Interviewer: The target is a bacterial threonine--tRNA ligase, with this sequence: MVHRALFGSLERFFGILIEHYAGAFPLWLAPVQARVLPITEKQHEYARKVADELRARDIRVELDDRPESLGSRIKDARNERINYILVAGEREAEAGQIGVRNRREGELGAMSVAQLLEKMQSEVDNKVI

The starting design is a minibinder with this sequence: HRLLTPEEMIREIEEARRDPKSRREFARILREVLRFRAEIRRRGRGAFSEEERYEPYARFYMRLLRVIEDYKERRRRQ

Predicted starting complex, target first:
Amino acid sequence: MVHRALFGSLERFFGILIEHYAGAFPLWLAPVQARVLPITEKQHEYARKVADELRARDIRVELDDRPESLGSRIKDARNERINYILVAGEREAEAGQIGVRNRREGELGAMSVAQLLEKMQSEVDNKVI
Amino acid sequence: HRLLTPEEMIREIEEARRDPKSRREFARILREVLRFRAEIRRRGRGAFSEEERYEPYARFYMRLLRVIEDYKERRRRQ
Repeated sequence: MVHRALFGSLERFFGILIEHYAGAFPLWLAPVQARVLPITEKQHEYARKVADELRARDIRVELDDRPESLGSRIKDARNERINYILVAGEREAEAGQIGVRNRREGELGAMSVAQLLEKMQSEVDNKVI
Repeated sequence: HRLLTPEEMIREIEEARRDPKSRREFARILREVLRFRAEIRRRGRGAFSEEERYEPYARFYMRLLRVIEDYKERRRRQ
């Protein structure tokens, strides 16, 4: 095995590979495709339910129920280049919906989890970056 | 086998993007890579020996290759 080939270090190899995507992985390859952010503690159970529903449909999703402000948590998700930021407020929880922000398209408003799933699946199938 | 360049690895990953199993495996490995890099930043590189940094990356690399090889074998049968 010629481990001394043109690339000297696997650490550098992975740095270059990750930088190729500029930290903004396309949805189909993204380690974390969506992050669910309950606005207050009142929506924690609902946000968990949404995350579980997405996960059951093979979406790689995280729940961010930290006590930090919504704005701070949105900023963190944007800095991490998360593809979909999902906000669960009181109105959304009562309506069975979720507020959707897409990294490329911006705010898309509230929609059902089923509508979101259809959009995300179409994006994966059509290989949108 | 010789080591792939980052560009060659990216091409192999992209060629397998239509395969749901390959997509999940690549994403899982990349998540672990990102977690490991974040741990190095959090503790500082001086907290790790060269072997402690190299060995996990060697395992990540080999796992990526295995996903690619498994994909190509499945594709050959179709």

Designer: Every structure and outcome here comes from a structural model, so the effects are likely but unverified predictions.

Interviewer: Where does the binder variant R23→H/Y61→F land relative to the starting design, our reference?

Designer: Far below it in the predictions, with no reliable bound pose. In the reference, R23 on the binder's second helix lies against target W28 and V124, and Y61 on the third meets target L10, F13 and F14. Histidine shortens the reach and phenylalanine removes a hydroxyl, but either could be responsible.

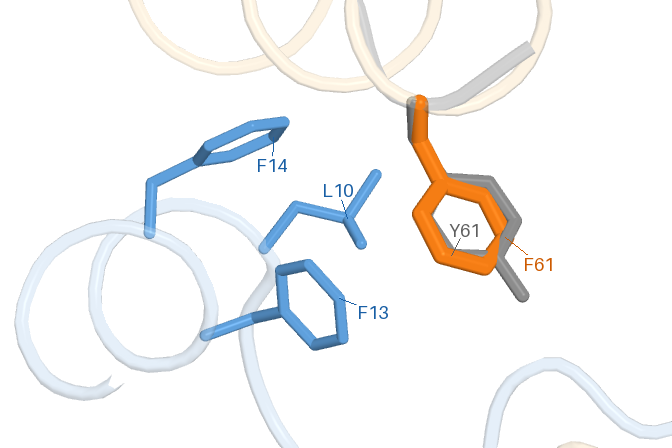
Y61→F, overlaid on the earlier pose beside target L10, F13 and F14, with the old side chain gray, the new one orange and target residues blue. Each close-up shows one of several predicted models, with close polar atoms joined by dashes; some don't hold up in repeat predictions, and the text doesn't count them.

Interviewer: What's the binding outcome of A27→L/Y57→A?

Designer: A large predicted reduction, and the model cannot settle on a complex. A27, in the second helix, sits against target R60, where leucine may be too bulky. Y57, in the third, covers target L10, E11 and F14, a patch that alanine would probably leave bare.

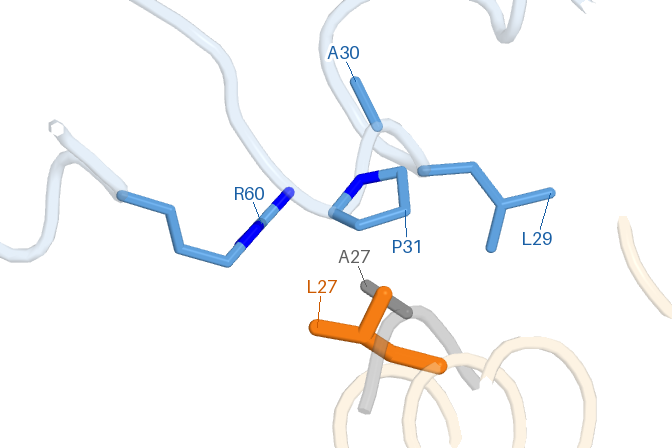
A27→L with target L29, A30, P31 and R60.

Interviewer: Does L4→Y/R17→E/R31→F/R37→F still hold onto the target as well as before?

Designer: No, it is predicted to hold on far less well, and its position is uncertain. Loop residue L4 and second-helix R37 only graze the target in the reference. But first-helix R17 rests on target W28 and K127, and R31 forms a salt bridge with target E62. Reversing one charge and removing the other could both be costly.

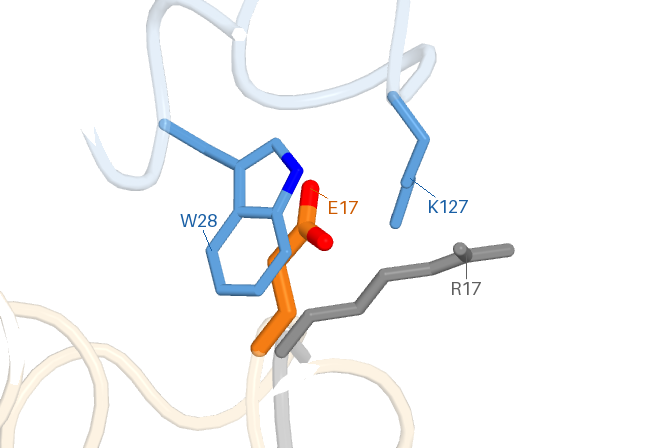
R17→E, overlaid on the earlier pose beside target W28 and K127.

Interviewer: Does I10→R/Y57→R improve binding?

Designer: No, it makes predicted binding much worse, leaving no trustworthy pose. I10, in the first helix, nestles against target L17 and H20, while Y57 covers a largely nonpolar patch. I suspect that burying charges at these sites is expensive.

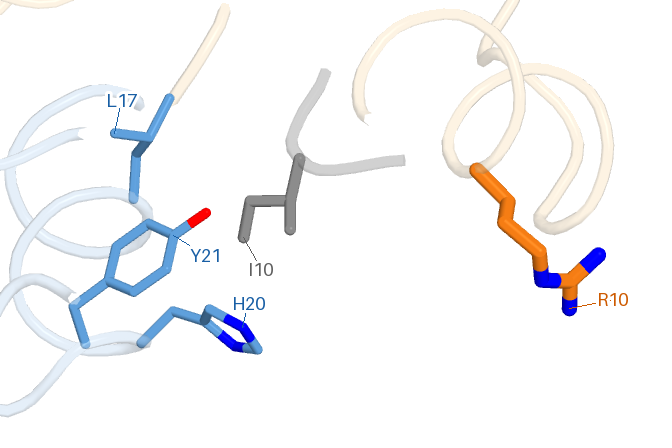
I10→R, overlaid on the earlier pose beside target L17, H20 and Y21.

Interviewer: What happens to binding when the binder carries M9→F/A58→V?

Designer: It probably deteriorates sharply. First-helix M9 reaches target F13 and L17, whereas phenylalanine keeps only F13. In the third helix, A58 just brushes target L10, and valine engages both L10 and V2. That extra contact doesn't save the variant; perhaps a flexible methionine fits its site better than a rigid ring.

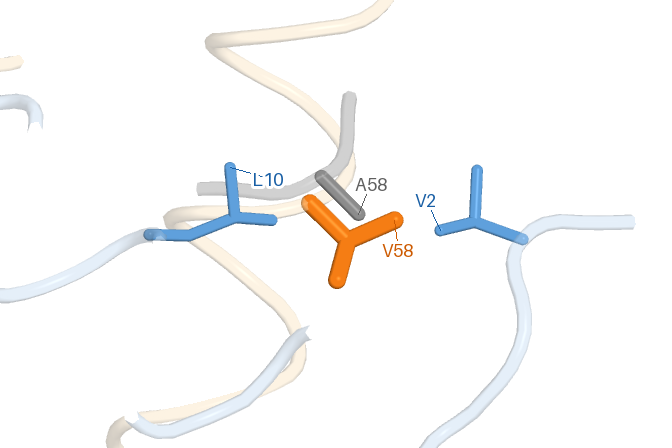
A58→V with target V2 and L10.

Interviewer: Does R17→E/R37→K/R45→K/Y57→K favour binding or disfavour it?

Designer: The model strongly disfavours it and finds no dependable placement. Lysine keeps the charge of R37 and of loop residue R45, which pairs with target E11. The harsher changes are the charge reversal beside target W28 and K127 and the loss of the binder's ring at 57, though neither is isolated.

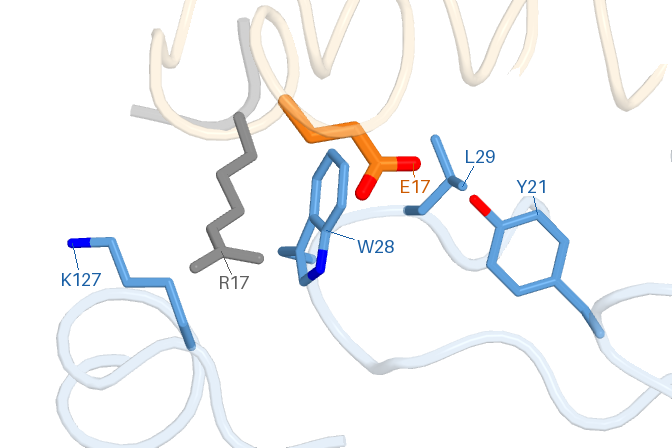
R17→E, overlaid on the earlier pose beside target Y21, W28, L29 and K127.

Interviewer: Where does A27→I/Y57→V land relative to the reference?

Designer: Far below it, again without a convincing predicted complex. Both replacements are nonpolar, so shape may be the trouble. Isoleucine could crowd target R60, and valine may be too short to span target L10, E11 and F14 as tyrosine does.

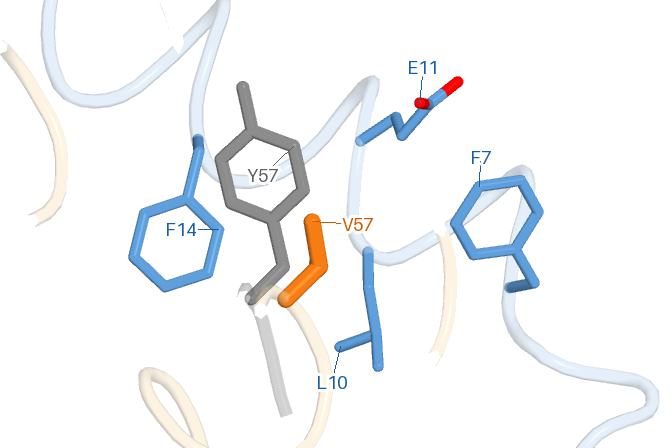
Y57→V with target F7, L10, E11 and F14.

Interviewer: What's the binding outcome of I13→M/M62→N?

Designer: A predicted improvement, so this becomes the reference. In the first helix, I13 touches target W28 and L29, while methionine keeps just L29. Third-helix position 62 makes no lasting target contact either way, and binder Y54 loses target L10. The contacts don't explain the gain, and I can't credit either substitution alone.

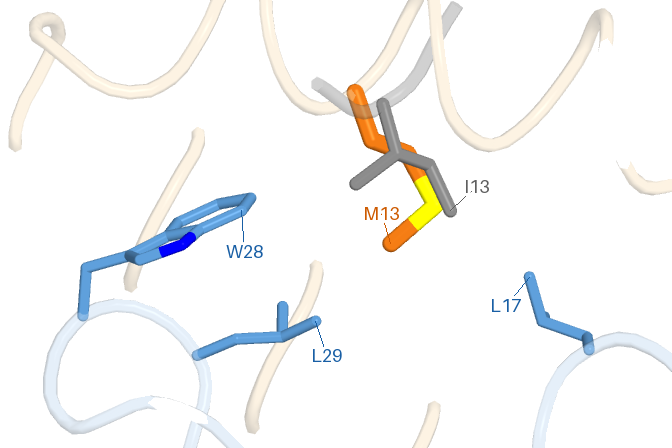
I13→M with target L17, W28 and L29.

Interviewer: Does R31→Y/R37→W hold on as well as that new reference?

Designer: No, it is expected to hold on less well. Tyrosine at 31 retains target P31 but gives up the salt bridge to target E62. Tryptophan at 37 adds target G15 to arginine's contact with I18, and binder Y57 trades target L10 for F7. The added bulk may not repay the missing charge pair.

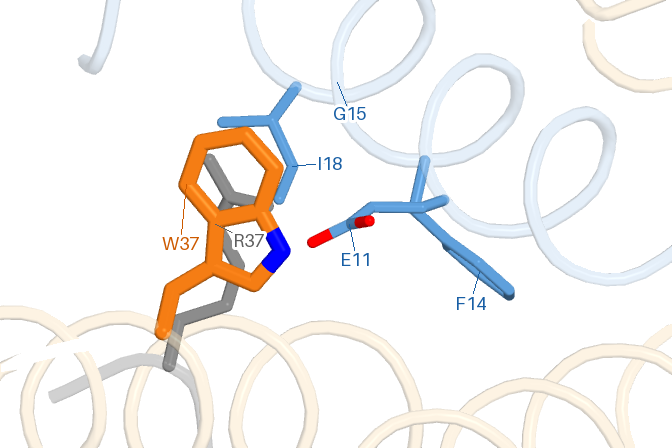
R37→W with target E11, F14, G15 and I18.

Interviewer: Does E7→Y/M9→W/R24→Y/Y54→L improve binding?

Designer: No, predicted binding is much worse. First-helix position 7 loses its faint touch on target I16, and W9 still meets target F13. In the third helix, L54 keeps target F7 and adds E11. The clearest loss is second-helix R24's salt bridge to target D58, which tyrosine cannot replace. Binder M13 also leaves target L29, and binder E14 loses its salt bridge to target K127, so the damage seems widespread.

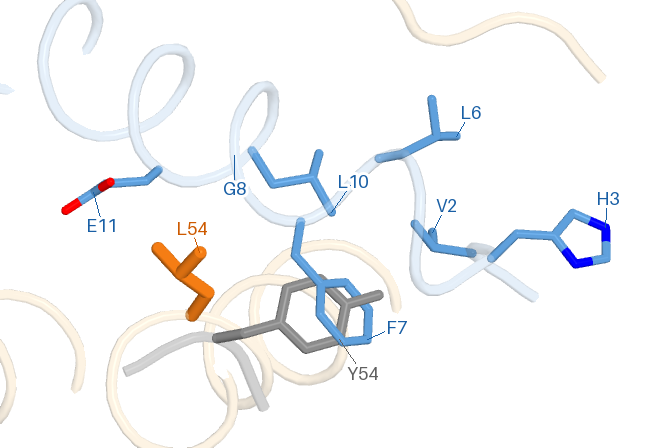
Y54→L with nearby target residues including F7, L10 and E11.

Interviewer: What happens to binding with M13→I/P56→A?

Designer: It probably deteriorates a great deal. Isoleucine regains target W28 alongside L29, and binder E14 gains a hydrogen bond to target Y21. However, binder R17 loses its hydrogen bonds to the backbone of target V124 and D125. Methionine may let that arginine sit better, although the change at 56, in the third helix and without steady target contact, could matter too.

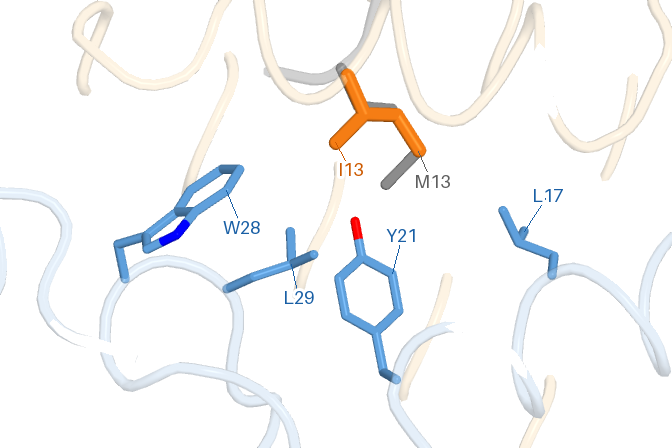
M13→I with target L17, Y21, W28 and L29.

Interviewer: Does Y57→T favour binding or disfavour it?

Designer: It disfavours it, according to the model. Threonine keeps target L10 and F14 and exchanges E11 for F7, while binder R53 gains a salt bridge to target E11. As this is a lone substitution, I infer that a small polar side chain covers the patch less well than a ring.

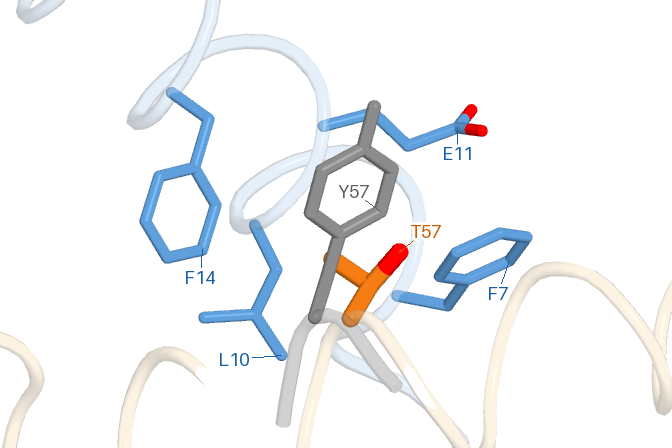
Y57→T with target F7, L10, E11 and F14.

Interviewer: Where does M9→F/I10→A/F26→L/R66→A land?

Designer: Below the reference in the predictions. F9 keeps target F13, but shrinking I10 sacrifices target L17 and leaves only H20. Second-helix position 26 moves from target L29 to W28, and third-helix 66 stays out of contact. Binder M13 shifts from target L29 to L17 and Y21, perhaps filling the vacated space. Binder E14 gains a hydrogen bond to target Y21, but binder R17 loses its bond to target D125.

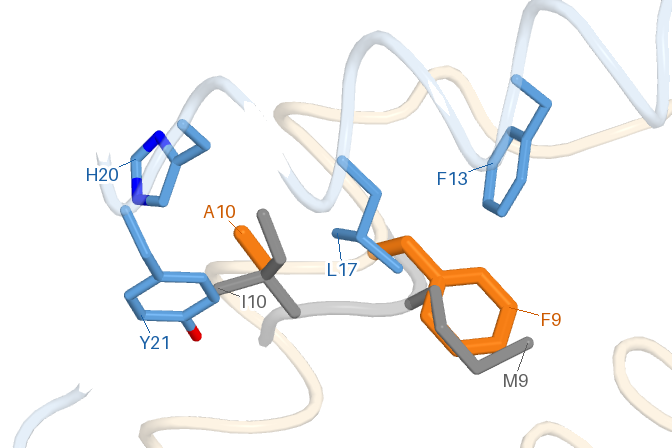
I10→A and M9→F with target F13, L17, H20 and Y21.

Interviewer: What's the binding outcome of P20→R?

Designer: No meaningful predicted shift, so the reference stays. The proline, early in the second helix, has no stable target contact. Arginine forms a salt bridge with target D58, but binder R24 stops nestling against that same residue, so gain and loss may cancel.

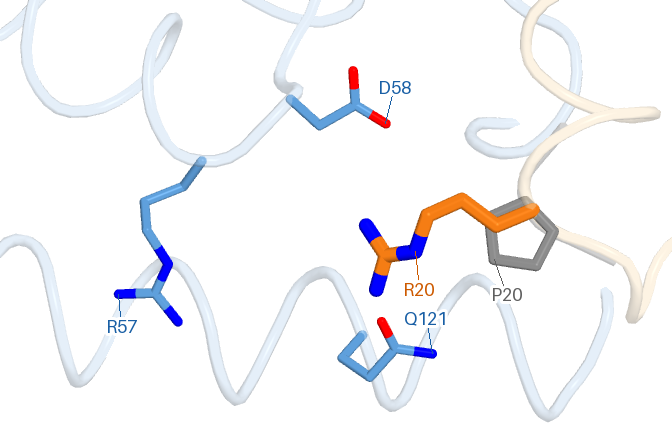
P20→R with target R57, D58 and Q121.

Interviewer: Does Y57→F still hold onto the target as well as before?

Designer: Yes, and it is predicted to hold on even better, making it the new reference. Phenylalanine meets the same target residues, L10, E11 and F14, although binder L3 loses target L10. Only the hydroxyl is removed, which suggests this mostly greasy site wants the ring without a polar tip. That fits threonine's poorer showing.

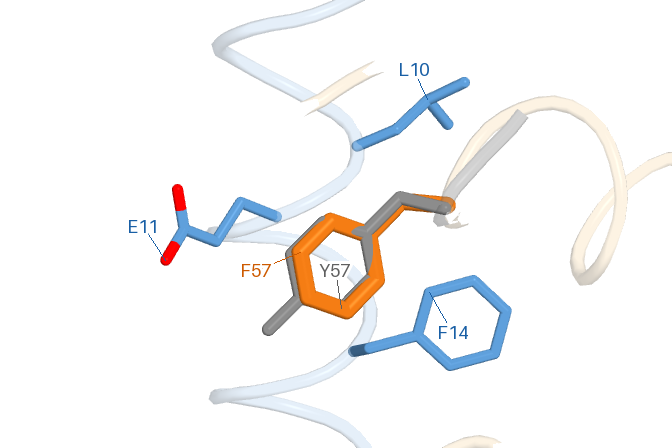
Y57→F with target L10, E11 and F14.

Interviewer: Does R53→Q improve binding?

Designer: No, it makes predicted binding far worse. This third-helix position only skims target E11, whether as arginine or glutamine, so the contacts don't account for the drop. Positive charge near that glutamate may help even without a steady salt bridge.

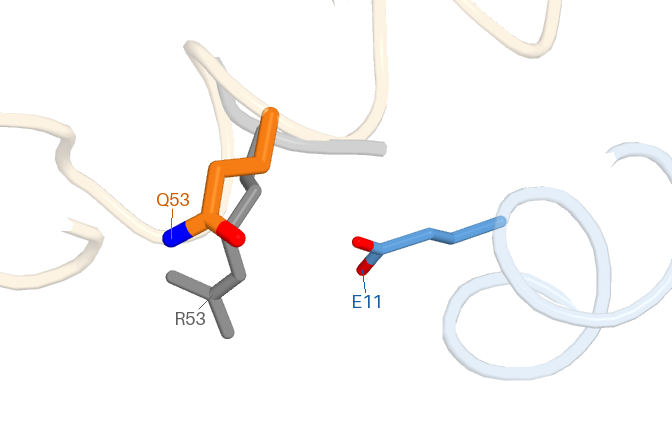
R53→Q with target E11.

Interviewer: What happens to binding with R17→I/R45→Y/F60→R/E69→D?

Designer: It probably deteriorates severely. I17 touches target W28 and L29, but loses K127 and cannot make arginine's hydrogen bonds to the backbone of target V124 and D125. Y45 forfeits the salt bridge to target E11. In the third helix, arginine at 60 only brushes target F14, where phenylalanine sat snugly, and position 69 stays out of contact. Binder E14 also loses its pairing with target K127. The missing polar links are plausible causes.

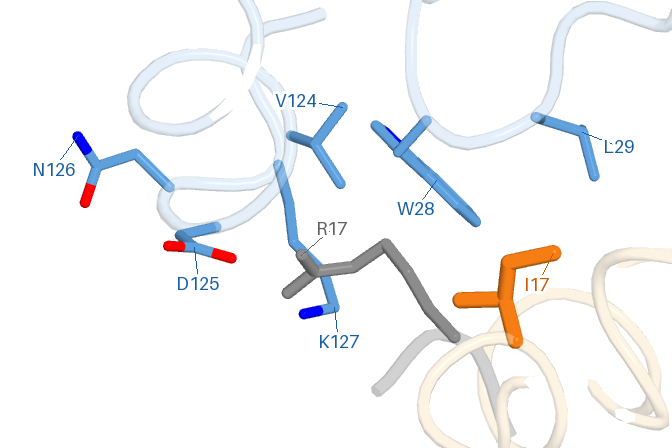
R17→I with target W28, L29, V124, D125, N126 and K127.

Interviewer: Does L4→M/L34→H favour binding or disfavour it?

Designer: The model heavily disfavours it and cannot place the binder with confidence. L4 has only a glancing contact with target F13, but second-helix L34 sits against target I18 and F25. A polar histidine on that hydrophobic surface seems the likelier problem.

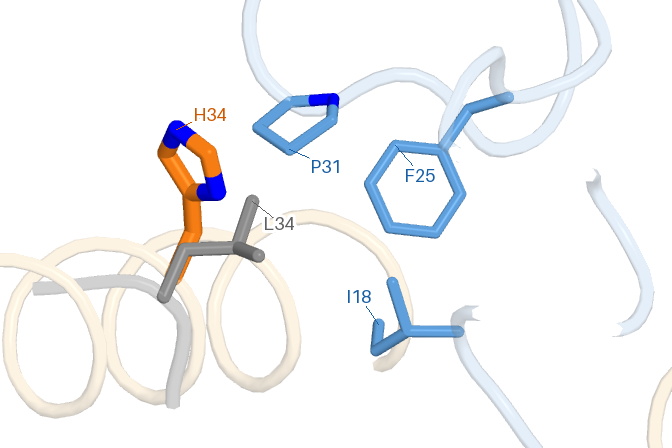
L34→H with target I18, F25 and P31.

Interviewer: Where does L3→M/R18→K/P20→R/F60→R land?

Designer: Above the reference in the predictions, so all these substitutions are kept. Loop position 3 moves from target L6 to L10, and K18, in the loop after the first helix, newly grazes target D125. R20 lies against target D58 and forms a salt bridge with it. The binder's new R60 maintains contact with target F14, presumably through its nonpolar stem, so that substitution is tolerable here. P20→R was neutral alone in an earlier background, and no single change can claim the gain.

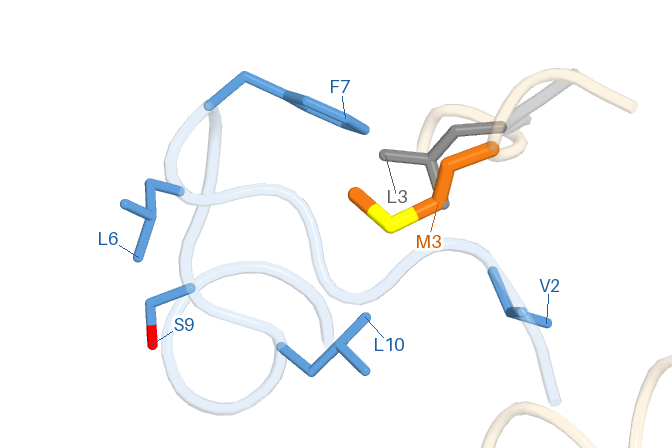
L3→M with target V2, L6, F7, S9 and L10.

Interviewer: Which design is best overall?

Designer: That one, which carries L3→M/I13→M/R18→K/P20→R/Y57→F/F60→R/M62→N relative to the start. It is predicted to bind far better than the starting design, with a confidently modelled interface. Its sequence is: HRMLTPEEMIREMEEARKDRKSRREFARILREVLRFRAEIRRRGRGAFSEEERYEPFARRYNRLLRVIEDYKERRRRQ

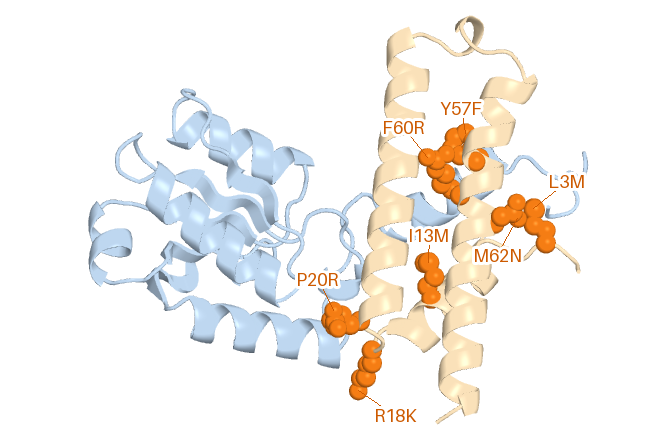
The final complex, with the target pale blue, the binder pale orange and side chains that differ from the start as orange spheres.

Interviewer: What does this target want from a binder?

Designer: The predictions favour close-fitting nonpolar cover for target L10, F13, F14, L17, I18 and L29. The clearest preference is an aromatic ring at binder position 57, with phenylalanine ahead of tyrosine. Around it, the best design uses Y54 and Y61, flexible methionines at 3, 9 and 13, and the aliphatic side chains of I10, L30, V33, L34 and L64.

They also favour arginines around that core: binder R17 bonding to the backbone of target V124 and D125, R23 against target W28, R31 paired with target E62, and R45 and R53 beside target E11. Binder R20 reaches target D58, and binder E14 complements target K127. Of these charges, only R53 is shown to matter by a lone substitution.

The modelled outcomes argue against shrinking position 57 or removing the charge at 53. More tentatively, since the substitutions came in groups, they discourage rings at 9, bulk at 27, charged or polar residues at 10 and 34, and trading the arginines at 17, 31 and 45 for other side chains, even when a new contact appears.